Student: The target is a DUF2188 domain-containing protein from Cupriavidus: MVGHNVHVVPAGDRWAVVADGGHGRETFRTQEEAVASGTEKARQREVDLFVHGRDGQTRARNSYGQDPHNIRGRPM

The starting antibody Fv, numbered sequentially along each chain, is: VH: EVQLVESGGGLVQPGGSLRLSCAASGFTSRFFPAHWVRQAPGKGLEWVASIDPYDGKTYYADSVKGRFTISADTSKNTAYLQMNSLRAEDTAVYYCARSTLIGGFSYIFYWGQGTLVTVSS VL: DIQMTQSPSSLSASVGDRVTITCRASQSIENNLAWYQQKPGKAPKLLIYSADLLRSGVPSRFSGSRSGTDFTLTISSLQPEDFATYYCQQSDSSSGLTFGQGTKVEIK

Predicted structure:
């Protein structure tokens, strides 16, 4: 698997942080907590973070990849 | 909220053609993959075709390759299934489905209610 | 091509029983498996994705687990509304989606 992007997804009434392939599963009571943890993992791995709503739809994508310091292209 | 509405089903003779449509509303992005999944009377679910609107790649079950074409109009958030050279074994309820990619894999969070295609003389 | 073998094909159980349905993949698919419920005359609905993550709004009596290429859907205490057919599904970018053949659950 090239690039183990990180997802914040619903897990019943909780939230999970999941890597590509379903690895790295950790749950949190709130989305904010999951996003904080997921952001740290995505930064360390230099991959993208995808944040999903309760309906499953992707709501945000934050990139921490190896395309450094293109400040004009950094925000999505 | 997300809604998927299929249309275009009906009765058609073998060898005929039919075009199904699936209009989607309530999506935050037009890049969620679209799928057609069919179910013959009394049988299980059978995947038919998929399109990823992000890159336009299409995928087909072997049973329909060369006869069916999936397409999408992202400006209308609508997917289509063109069915040619129809056979009796294509008789089924055809469900439109949209998935969310999680970990690079498709999970179908949204299903339409289905449209019946009957292929009979 | 990845095949999904689902068992049993049907079962009957009483309200309150623990029900277990199994799906085996012909090769490793990691945690990339979904479970769907379909009631007669209705579209399927997603219960569980990524092997054991419960969709919001699905009752907690439903759970999923994985052991290697064997995946299990469990209903801890069967309710009358759980009469349905259950399907597993995987996706593979090289072969599309693959469904198991289904398990019909009947209430005694």
């Amino acid at each position: 698997m090239v690039g183990h992007n990180v997802h914040v997804v619903p897990a019943g009434d909780r939230w999970a942080v999941v890597a590509d392939g379903g690895h790295g599963r950790e749950t949190f009571r709130t989305q904010e907590e999951a996003v904080a943890s997921g952001t740290e993992k995505a930064r360390q791995r230099e991959v993208d973070l995808f944040v999903h709503g309760r309906d499953g739809q992707t709501r945000a994508r934050n990139s921490y990849g190896q395309d450094p310091h293109n400040i004009r292209g950094r925000p999505m | 909220e997300v809604q998927l509405v299929e249309s275009g089903g009906g009765l058609v003779q073998p060898g005929g053609s039919l075009r199904l449509s699936c209009a989607a509303s309530g999506f935050t992005s037009r890049f969620f993959p679209a799928h057609w999944v069919r179910q013959a009377p009394g049988k299980g679910l059978e995947w038919v075709a998929s399109i990823d609107p992000y890159d336009g790649k299409t995928y087909y079950a072997d049973s329909v390759k060369g006869r069916f074409t999936i397409s999408a109009d992202t400006s209308k958030n609508t997917a289509y299934l063109q069915m040619n050279s129809l056979r009796a074994e294509d008789t089924a309820v055809y469900y439109c489905a949209r998935s969310t990619l999680i970990g690079g894999f498709s999970y179908i969070f949204y299903w339409g209610q289905g449209t019946l295609v009957t292929v009979s003389s | 091509d990845i095949q999904m073998t689902q068992s049993p094909s049907s079962l009957s159980a009483s309200v309150g029983d623990r029900v277990t349905i199994t799906c085996r993949a012909s090769q490793s698919i990691e945690n990339n498996l979904a479970w769907y419920q379909q009631k007669p005359g209705k579209a399927p609905k997603l219960l569980i994705y990524s092997a054991d993550l419960l969709r919001s709004g699905v009752p907690s009596r439903f759970s999923g687990s994985r052991s290697g290429t064997d995946f299990t859907l469990t209903i801890s205490s069967l309710q009358p509304e759980d009469f349905a057919t259950y399907y597993c599904q995987q996706s593979d970018s090289s072969s599309g989606l693959t469904f198991g053949q289904g398990t019909k659950v009947e209430i005694k």

All structures and binding outcomes here are computed predictions, with no experiment behind them.

What does VL Asp52→Trp do?

Tutor: This CDR-L2 aspartate forms a salt bridge with target Arg25. The mutant is predicted to bind far worse, so the starting design remains the incumbent, the best so far. No reliable binding pose emerges, plausibly because tryptophan removes the charge pairing and adds considerable bulk.

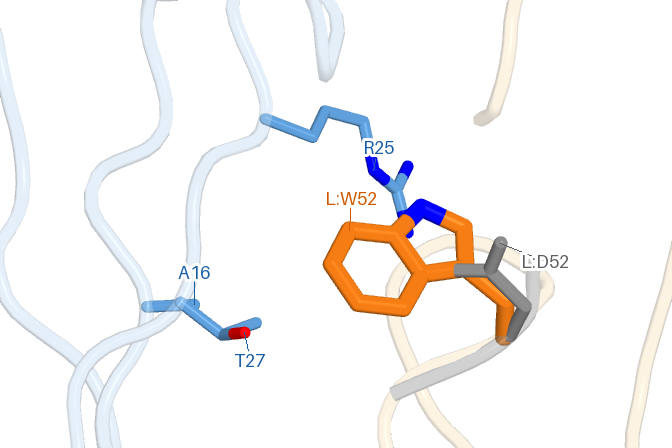
VL Asp52→Trp overlaid on the incumbent's pose, with the old side chain gray, the new one orange and target Ala16, Arg25 and Thr27 blue. Dashes in these pictures mark polar contacts in a single prediction; the text goes by what most predictions agree on, which may be fewer bonds.

Student: What about VH Tyr110→Leu + VL Ser50→Asn?

Tutor: VH Tyr110 hydrogen-bonds to the backbone of target Asp55 and rests against target Gln57, while the VL Ser50 backbone bonds to target Arg25. The pair ranks lower and is dropped. Its pose is uncertain. Losing the tyrosine hydroxyl may matter, but neither mutation can be blamed alone.

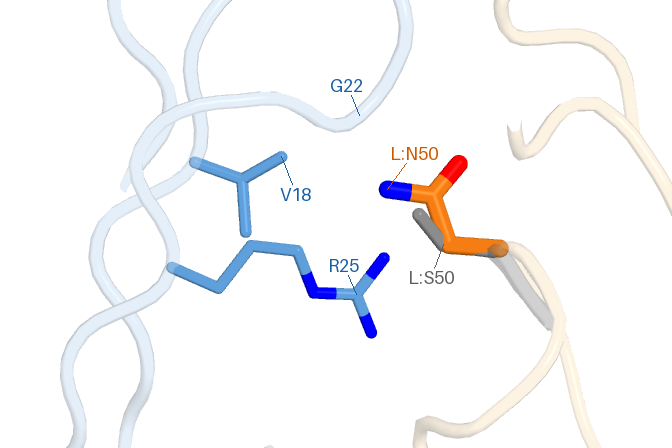
VL Ser50→Asn overlaid near target Val18, Gly22 and Arg25.

Student: How does VH Phe109→Lys fare?

Tutor: This CDR-H3 ring lies against target Gly56. The result is a large predicted loss, and phenylalanine stays. The mutant cannot be placed with confidence. Glycine leaves the backbone exposed, and a flat ring probably covers it better than a flexible, charged chain.

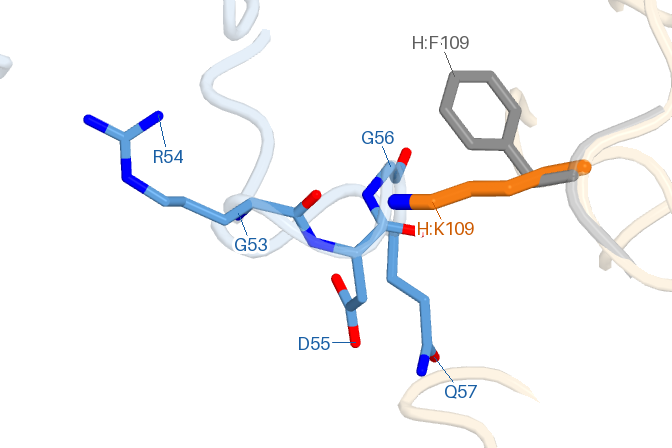
VH Phe109→Lys overlaid beside the target loop from Gly53 to Gln57.

Student: And VL Ser56→Glu?

Tutor: The serine hydrogen-bonds to target Arg54 and the backbone of target Gly12. Glutamate is predicted to be tolerated, ranking about the same, and is not adopted. It lies against Arg54 and forms a salt bridge with it, which may simply offset the serine's lost bonds.

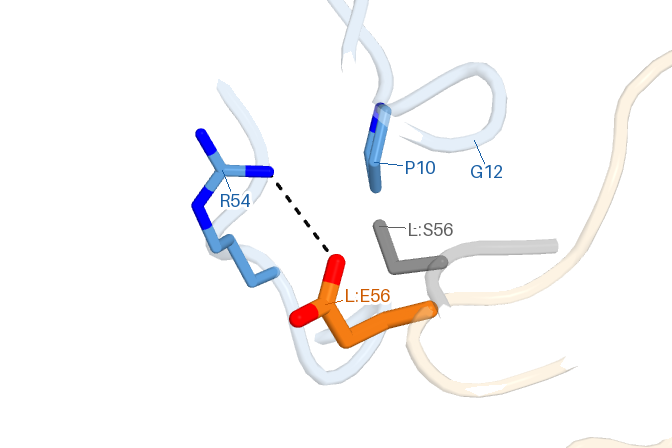
VL Ser56→Glu with target Pro10, Gly12 and Arg54.

Student: What happens with VH Gly26→Leu?

Tutor: The backbone of this CDR-H1 glycine hydrogen-bonds to target Gln57. The mutant is expected to be a weaker binder and is set aside. There is no dependable pose to inspect, but leucine may disfavor a loop shape that glycine adopts easily.

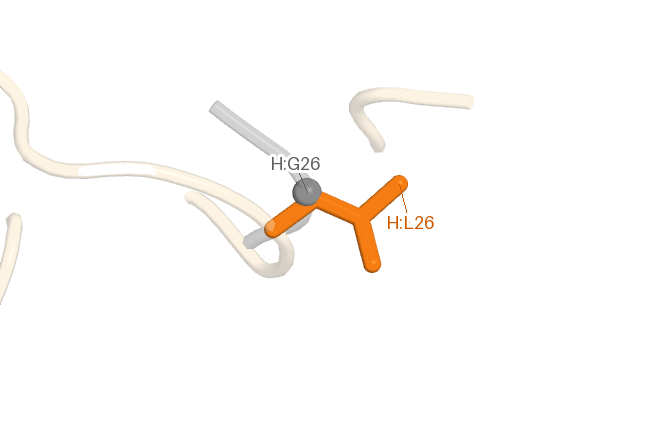
VH Gly26→Leu overlaid on the incumbent's pose, with no target residue near enough to draw.

Student: What does VH Phe109→Tyr give?

Tutor: This is again the ring over target Gly56. The mutant ranks far lower, leaving the incumbent unchanged. Its placement is unresolved, but since only a hydroxyl is added, being aromatic is evidently not enough. The site may lack room or a partner for a polar group.

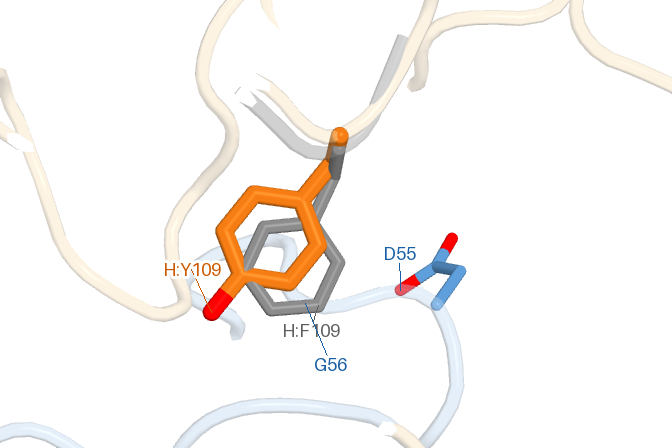
VH Phe109→Tyr overlaid beside target Asp55 and Gly56.

Student: How about VL Leu53→Phe?

Tutor: The leucine nestles against target Ala16 and Arg25. Phenylalanine is predicted to bind worse and is not kept. No trustworthy complex is available. Both side chains are hydrophobic, so the likelier problem is the larger, more rigid ring.

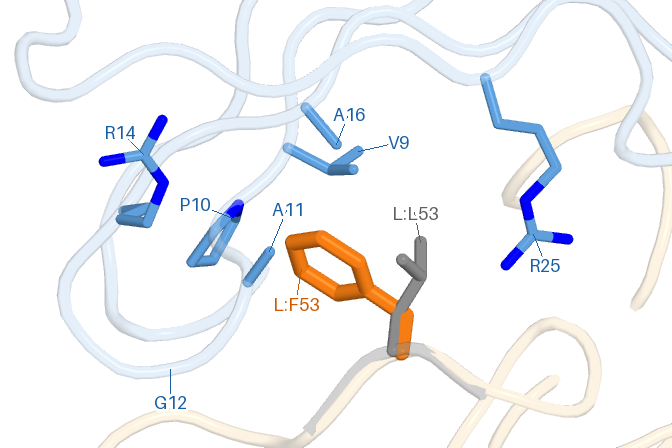
VL Leu53→Phe overlaid among target residues including Val9, Ala16 and Arg25.

Student: What comes of VL Asp52→Asn?

Tutor: This replaces the salt-bridge partner of target Arg25. It is predicted to be very damaging, so aspartate stays. The pose is again uncertain, but asparagine is nearly the same size as aspartate. Taken with the tryptophan mutant, that points to the negative charge as the important feature.

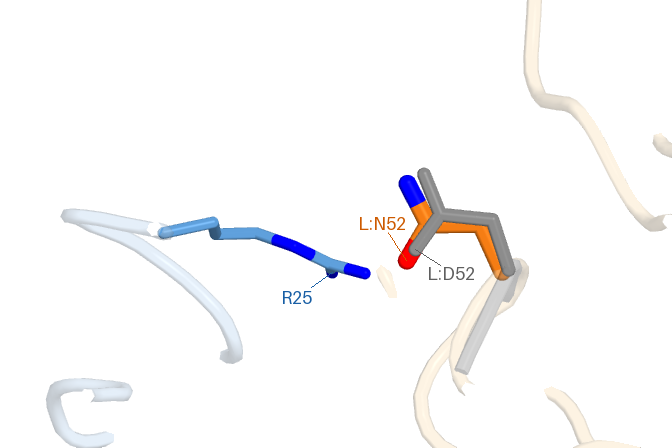
VL Asp52→Asn overlaid next to target Arg25.

Student: And VH Phe27→Val?

Tutor: The phenylalanine only grazes target Gln57. Even so, the mutant is predicted to bind far worse and is discarded. It has no convincing pose, and that faint contact does not explain the loss. The ring might support CDR-H1 from within, positioning VH Gly26 and Thr28 to bond with Gln57.

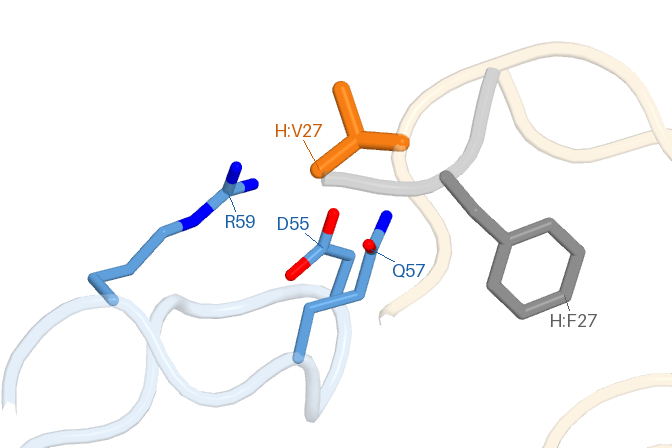
VH Phe27→Val overlaid near target Asp55, Gln57 and Arg59.

Student: What about VL Ser50→Arg + VL Leu54→Asn?

Tutor: Both original residues hydrogen-bond through their backbones, Ser50 to target Arg25 and Leu54 to the backbone of target Gly12. The mutant is predicted to bind better and becomes the incumbent.

VL Arg50 leans on target Val18 and bonds to the backbone of target Asp20, while VL Asn54 keeps the Gly12 bond. Elsewhere, VH Asp52 now meets target Arg74, VL Glu30 leaves target Gly21, and VL Ser56 loses both its hydrogen bonds. Reaching Val18 may help, but the two mutations' contributions cannot be separated.

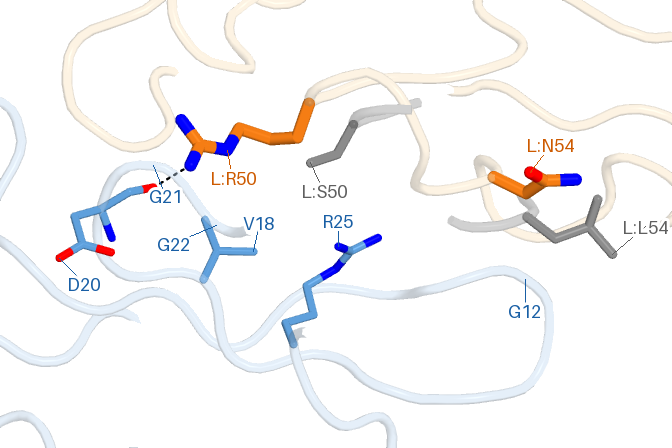
VL Ser50→Arg + VL Leu54→Asn with target residues including Gly12, Val18, Asp20 and Arg25.

Student: How does VH Ser29→Phe + VL Arg55→Phe compare with that?

Tutor: VH Ser29 sits against target Pro75, and VL Arg55 just brushes target Gly12. This pair brings a large predicted loss and is not carried forward. The binding arrangement is unclear. Either ring could disturb its loop, and the result does not say which.

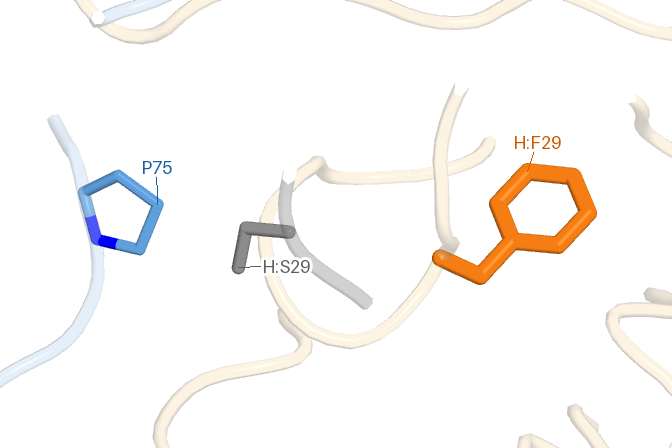
VH Ser29→Phe overlaid near target Pro75.

Student: What does VL Ser56→Tyr do?

Tutor: In the incumbent, this serine touches target Arg54 without a hydrogen bond. Tyrosine ranks higher and joins the incumbent. It contacts both target Asp13 and Arg54, so its broad ring probably helps by spanning two target loops. Glutamate, tried in the starting design, engages only Arg54 and gives no predicted gain.

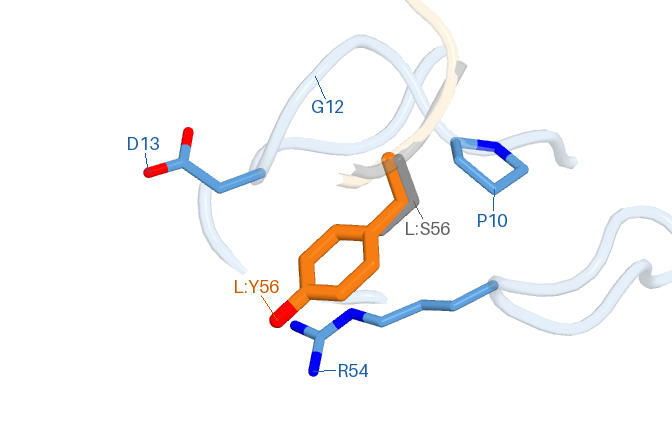
VL Ser56→Tyr with target Pro10, Gly12, Asp13 and Arg54.

Student: And VL Leu53→Glu?

Tutor: Here the leucine rests against target Arg25. The mutant is expected to be a far weaker binder, so leucine remains. No reliable pose supports a new salt bridge. An arginine offers a hydrocarbon stem as well as a charge, and this position may need to cover that nonpolar surface.

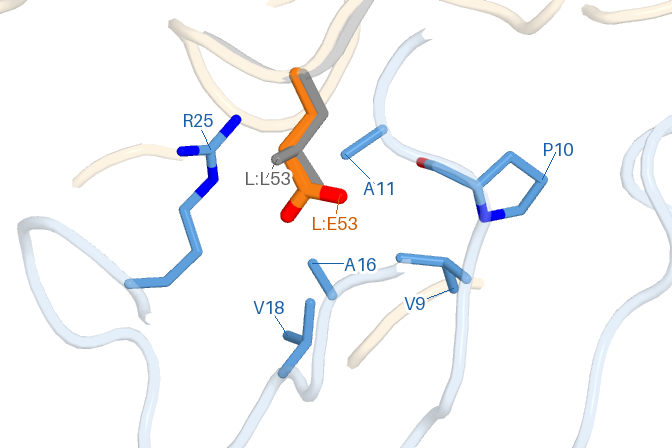
VL Leu53→Glu overlaid among target residues including Ala16, Val18 and Arg25.

Student: What happens with VH Ser29→Arg?

Tutor: The serine now makes only glancing contact with target Gln57 and Met76. Arginine ranks far lower and is rejected. It lies against target Thr58 and bonds to its backbone. New bonds also run from VH Thr100 and VL Arg50 to the target backbone at Gly56 and Ala19, respectively.

However, VH Thr28 loses its Thr58 bond and its packing against Gln57, and VH Asp52 loses a salt bridge with target Arg74. The new contacts seem to displace more valuable ones.

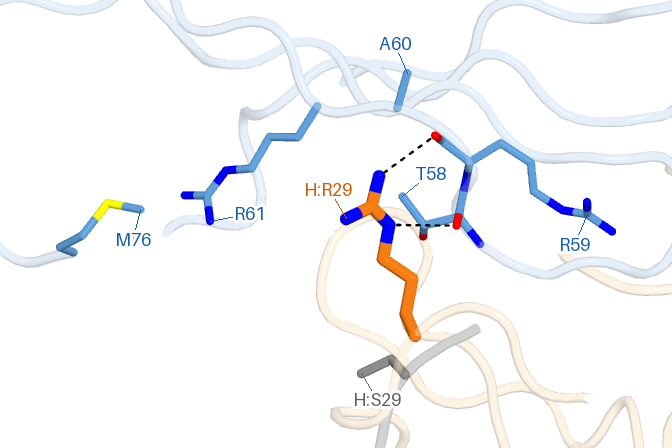
VH Ser29→Arg with target Thr58 to Arg61 and Met76.

Student: How about VH Asp52→Gln?

Tutor: That is the CDR-H2 aspartate paired with target Arg74. The mutation is predicted to be damaging, and the incumbent stands. Glutamine finds no lasting target contact. VH Leu101 also parts from Arg74, and VH Tyr110 from target Gln57, although VH Thr100 gains a bond to the backbone of target Gly56. The salt bridge probably helps hold the target's tail in place.

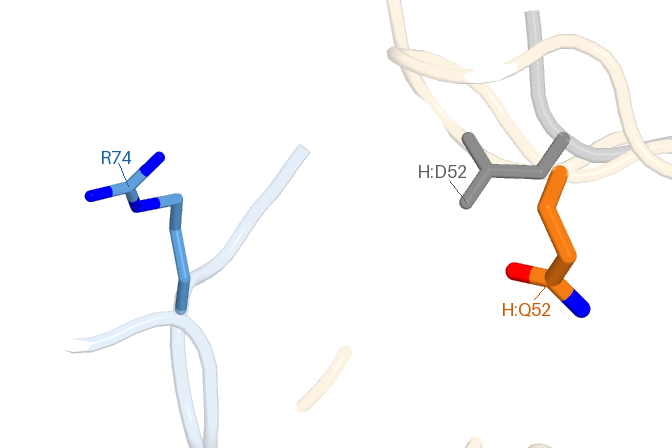
VH Asp52→Gln with target Arg74.

Student: What does VH Phe109→Ser give?

Tutor: The ring currently covers target Asp55 and Gly56. Serine is predicted to bind far worse and is left out. No clear pose emerges. Lysine, tyrosine and serine differ widely in size but all add polarity, suggesting a need for a well-fitting nonpolar side chain.

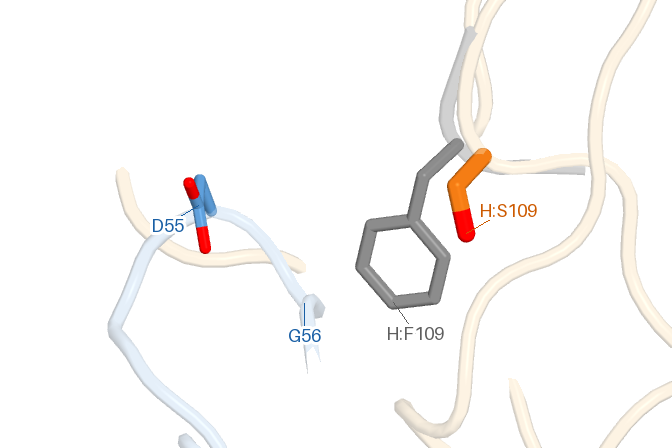
VH Phe109→Ser overlaid beside target Asp55 and Gly56.

Student: And VL Leu53→Gln?

Tutor: This again replaces the leucine against target Arg25. The predicted loss is large, so leucine is retained. The pose is uncertain, but glutamine is neutral, so charge alone is unlikely to explain the glutamate result. Counting phenylalanine too, the position appears to prefer a medium-sized aliphatic group.

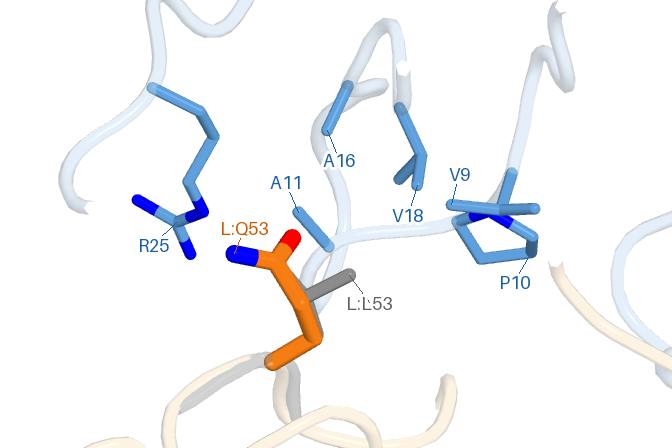
VL Leu53→Gln overlaid among target residues including Val9, Ala16 and Arg25.

Student: What comes of VL Arg50→Leu?

Tutor: In the incumbent, the arginine simply leans on target Val18. Leucine is predicted to be advantageous and is kept. It preserves that contact, and its backbone hydrogen-bonds to target Arg25. Elsewhere, VH Asp55 gains a salt bridge with target Arg74, and VH Thr100 bonds to the backbone of target Gly56. Leucine likely suits the valine because it supplies nonpolar surface without placing a positive charge near Arg25.

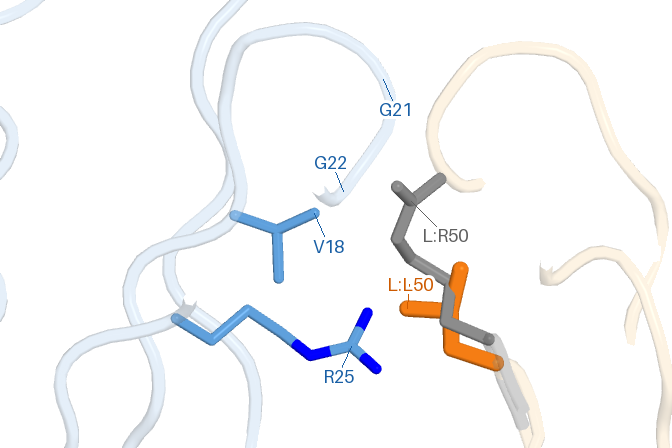
VL Arg50→Leu with target Val18, Gly21, Gly22 and Arg25.

Student: Which design ranks highest overall?

Tutor: The one carrying VL Ser50→Leu + VL Leu54→Asn + VL Ser56→Tyr relative to the start. It is predicted to bind far better than the starting design, with a confidently modelled interface. Its sequence is: VH: EVQLVESGGGLVQPGGSLRLSCAASGFTSRFFPAHWVRQAPGKGLEWVASIDPYDGKTYYADSVKGRFTISADTSKNTAYLQMNSLRAEDTAVYYCARSTLIGGFSYIFYWGQGTLVTVSS VL: DIQMTQSPSSLSASVGDRVTITCRASQSIENNLAWYQQKPGKAPKLLIYLADLNRYGVPSRFSGSRSGTDFTLTISSLQPEDFATYYCQQSDSSSGLTFGQGTKVEIK

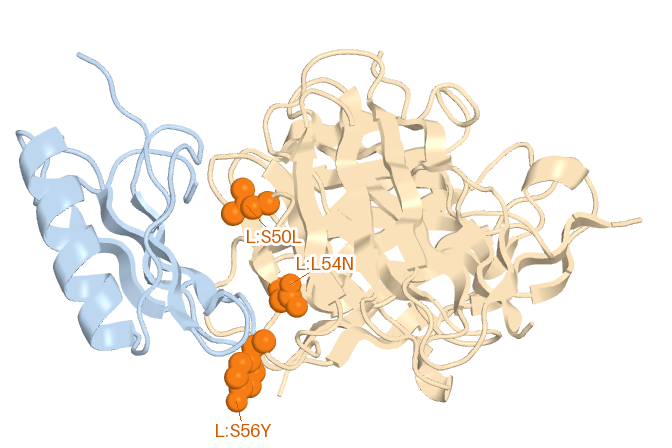
The whole final complex, with the target pale blue, the binder pale orange and the side chains that differ from the start as orange spheres.

Student: So what does this target want from a binder?

Tutor: The predictions favor acidic partners for two target arginines: VL Asp52 for Arg25, and VH Asp52, joined by VH Asp55, for Arg74. They favor leucines at VL 50 and 53 over target Val18, Ala16 and Arg25, and tyrosine at VL 56 across target Asp13 and Arg54. VL 54 holds target Gly12 through its backbone, so asparagine's own value is unsettled.

The target loop from Asp55 to Gln57 is best served by VH Phe109 and Tyr110, with VH Gly26, Phe27 and Thr28 intact and a small residue at VH 29. VH Ile102 and Gly103 and VL Tyr49 engage the target strand around His7 and Val9, though no mutant tests them.

The predictions argue against neutralizing either Asp52, adding polarity at VH 109 or VL 53, and adding bulk at VL 53, VH 26 or VH 29. They favor extending contact from CDR-L2 while preserving the salt bridges and snug nonpolar fits.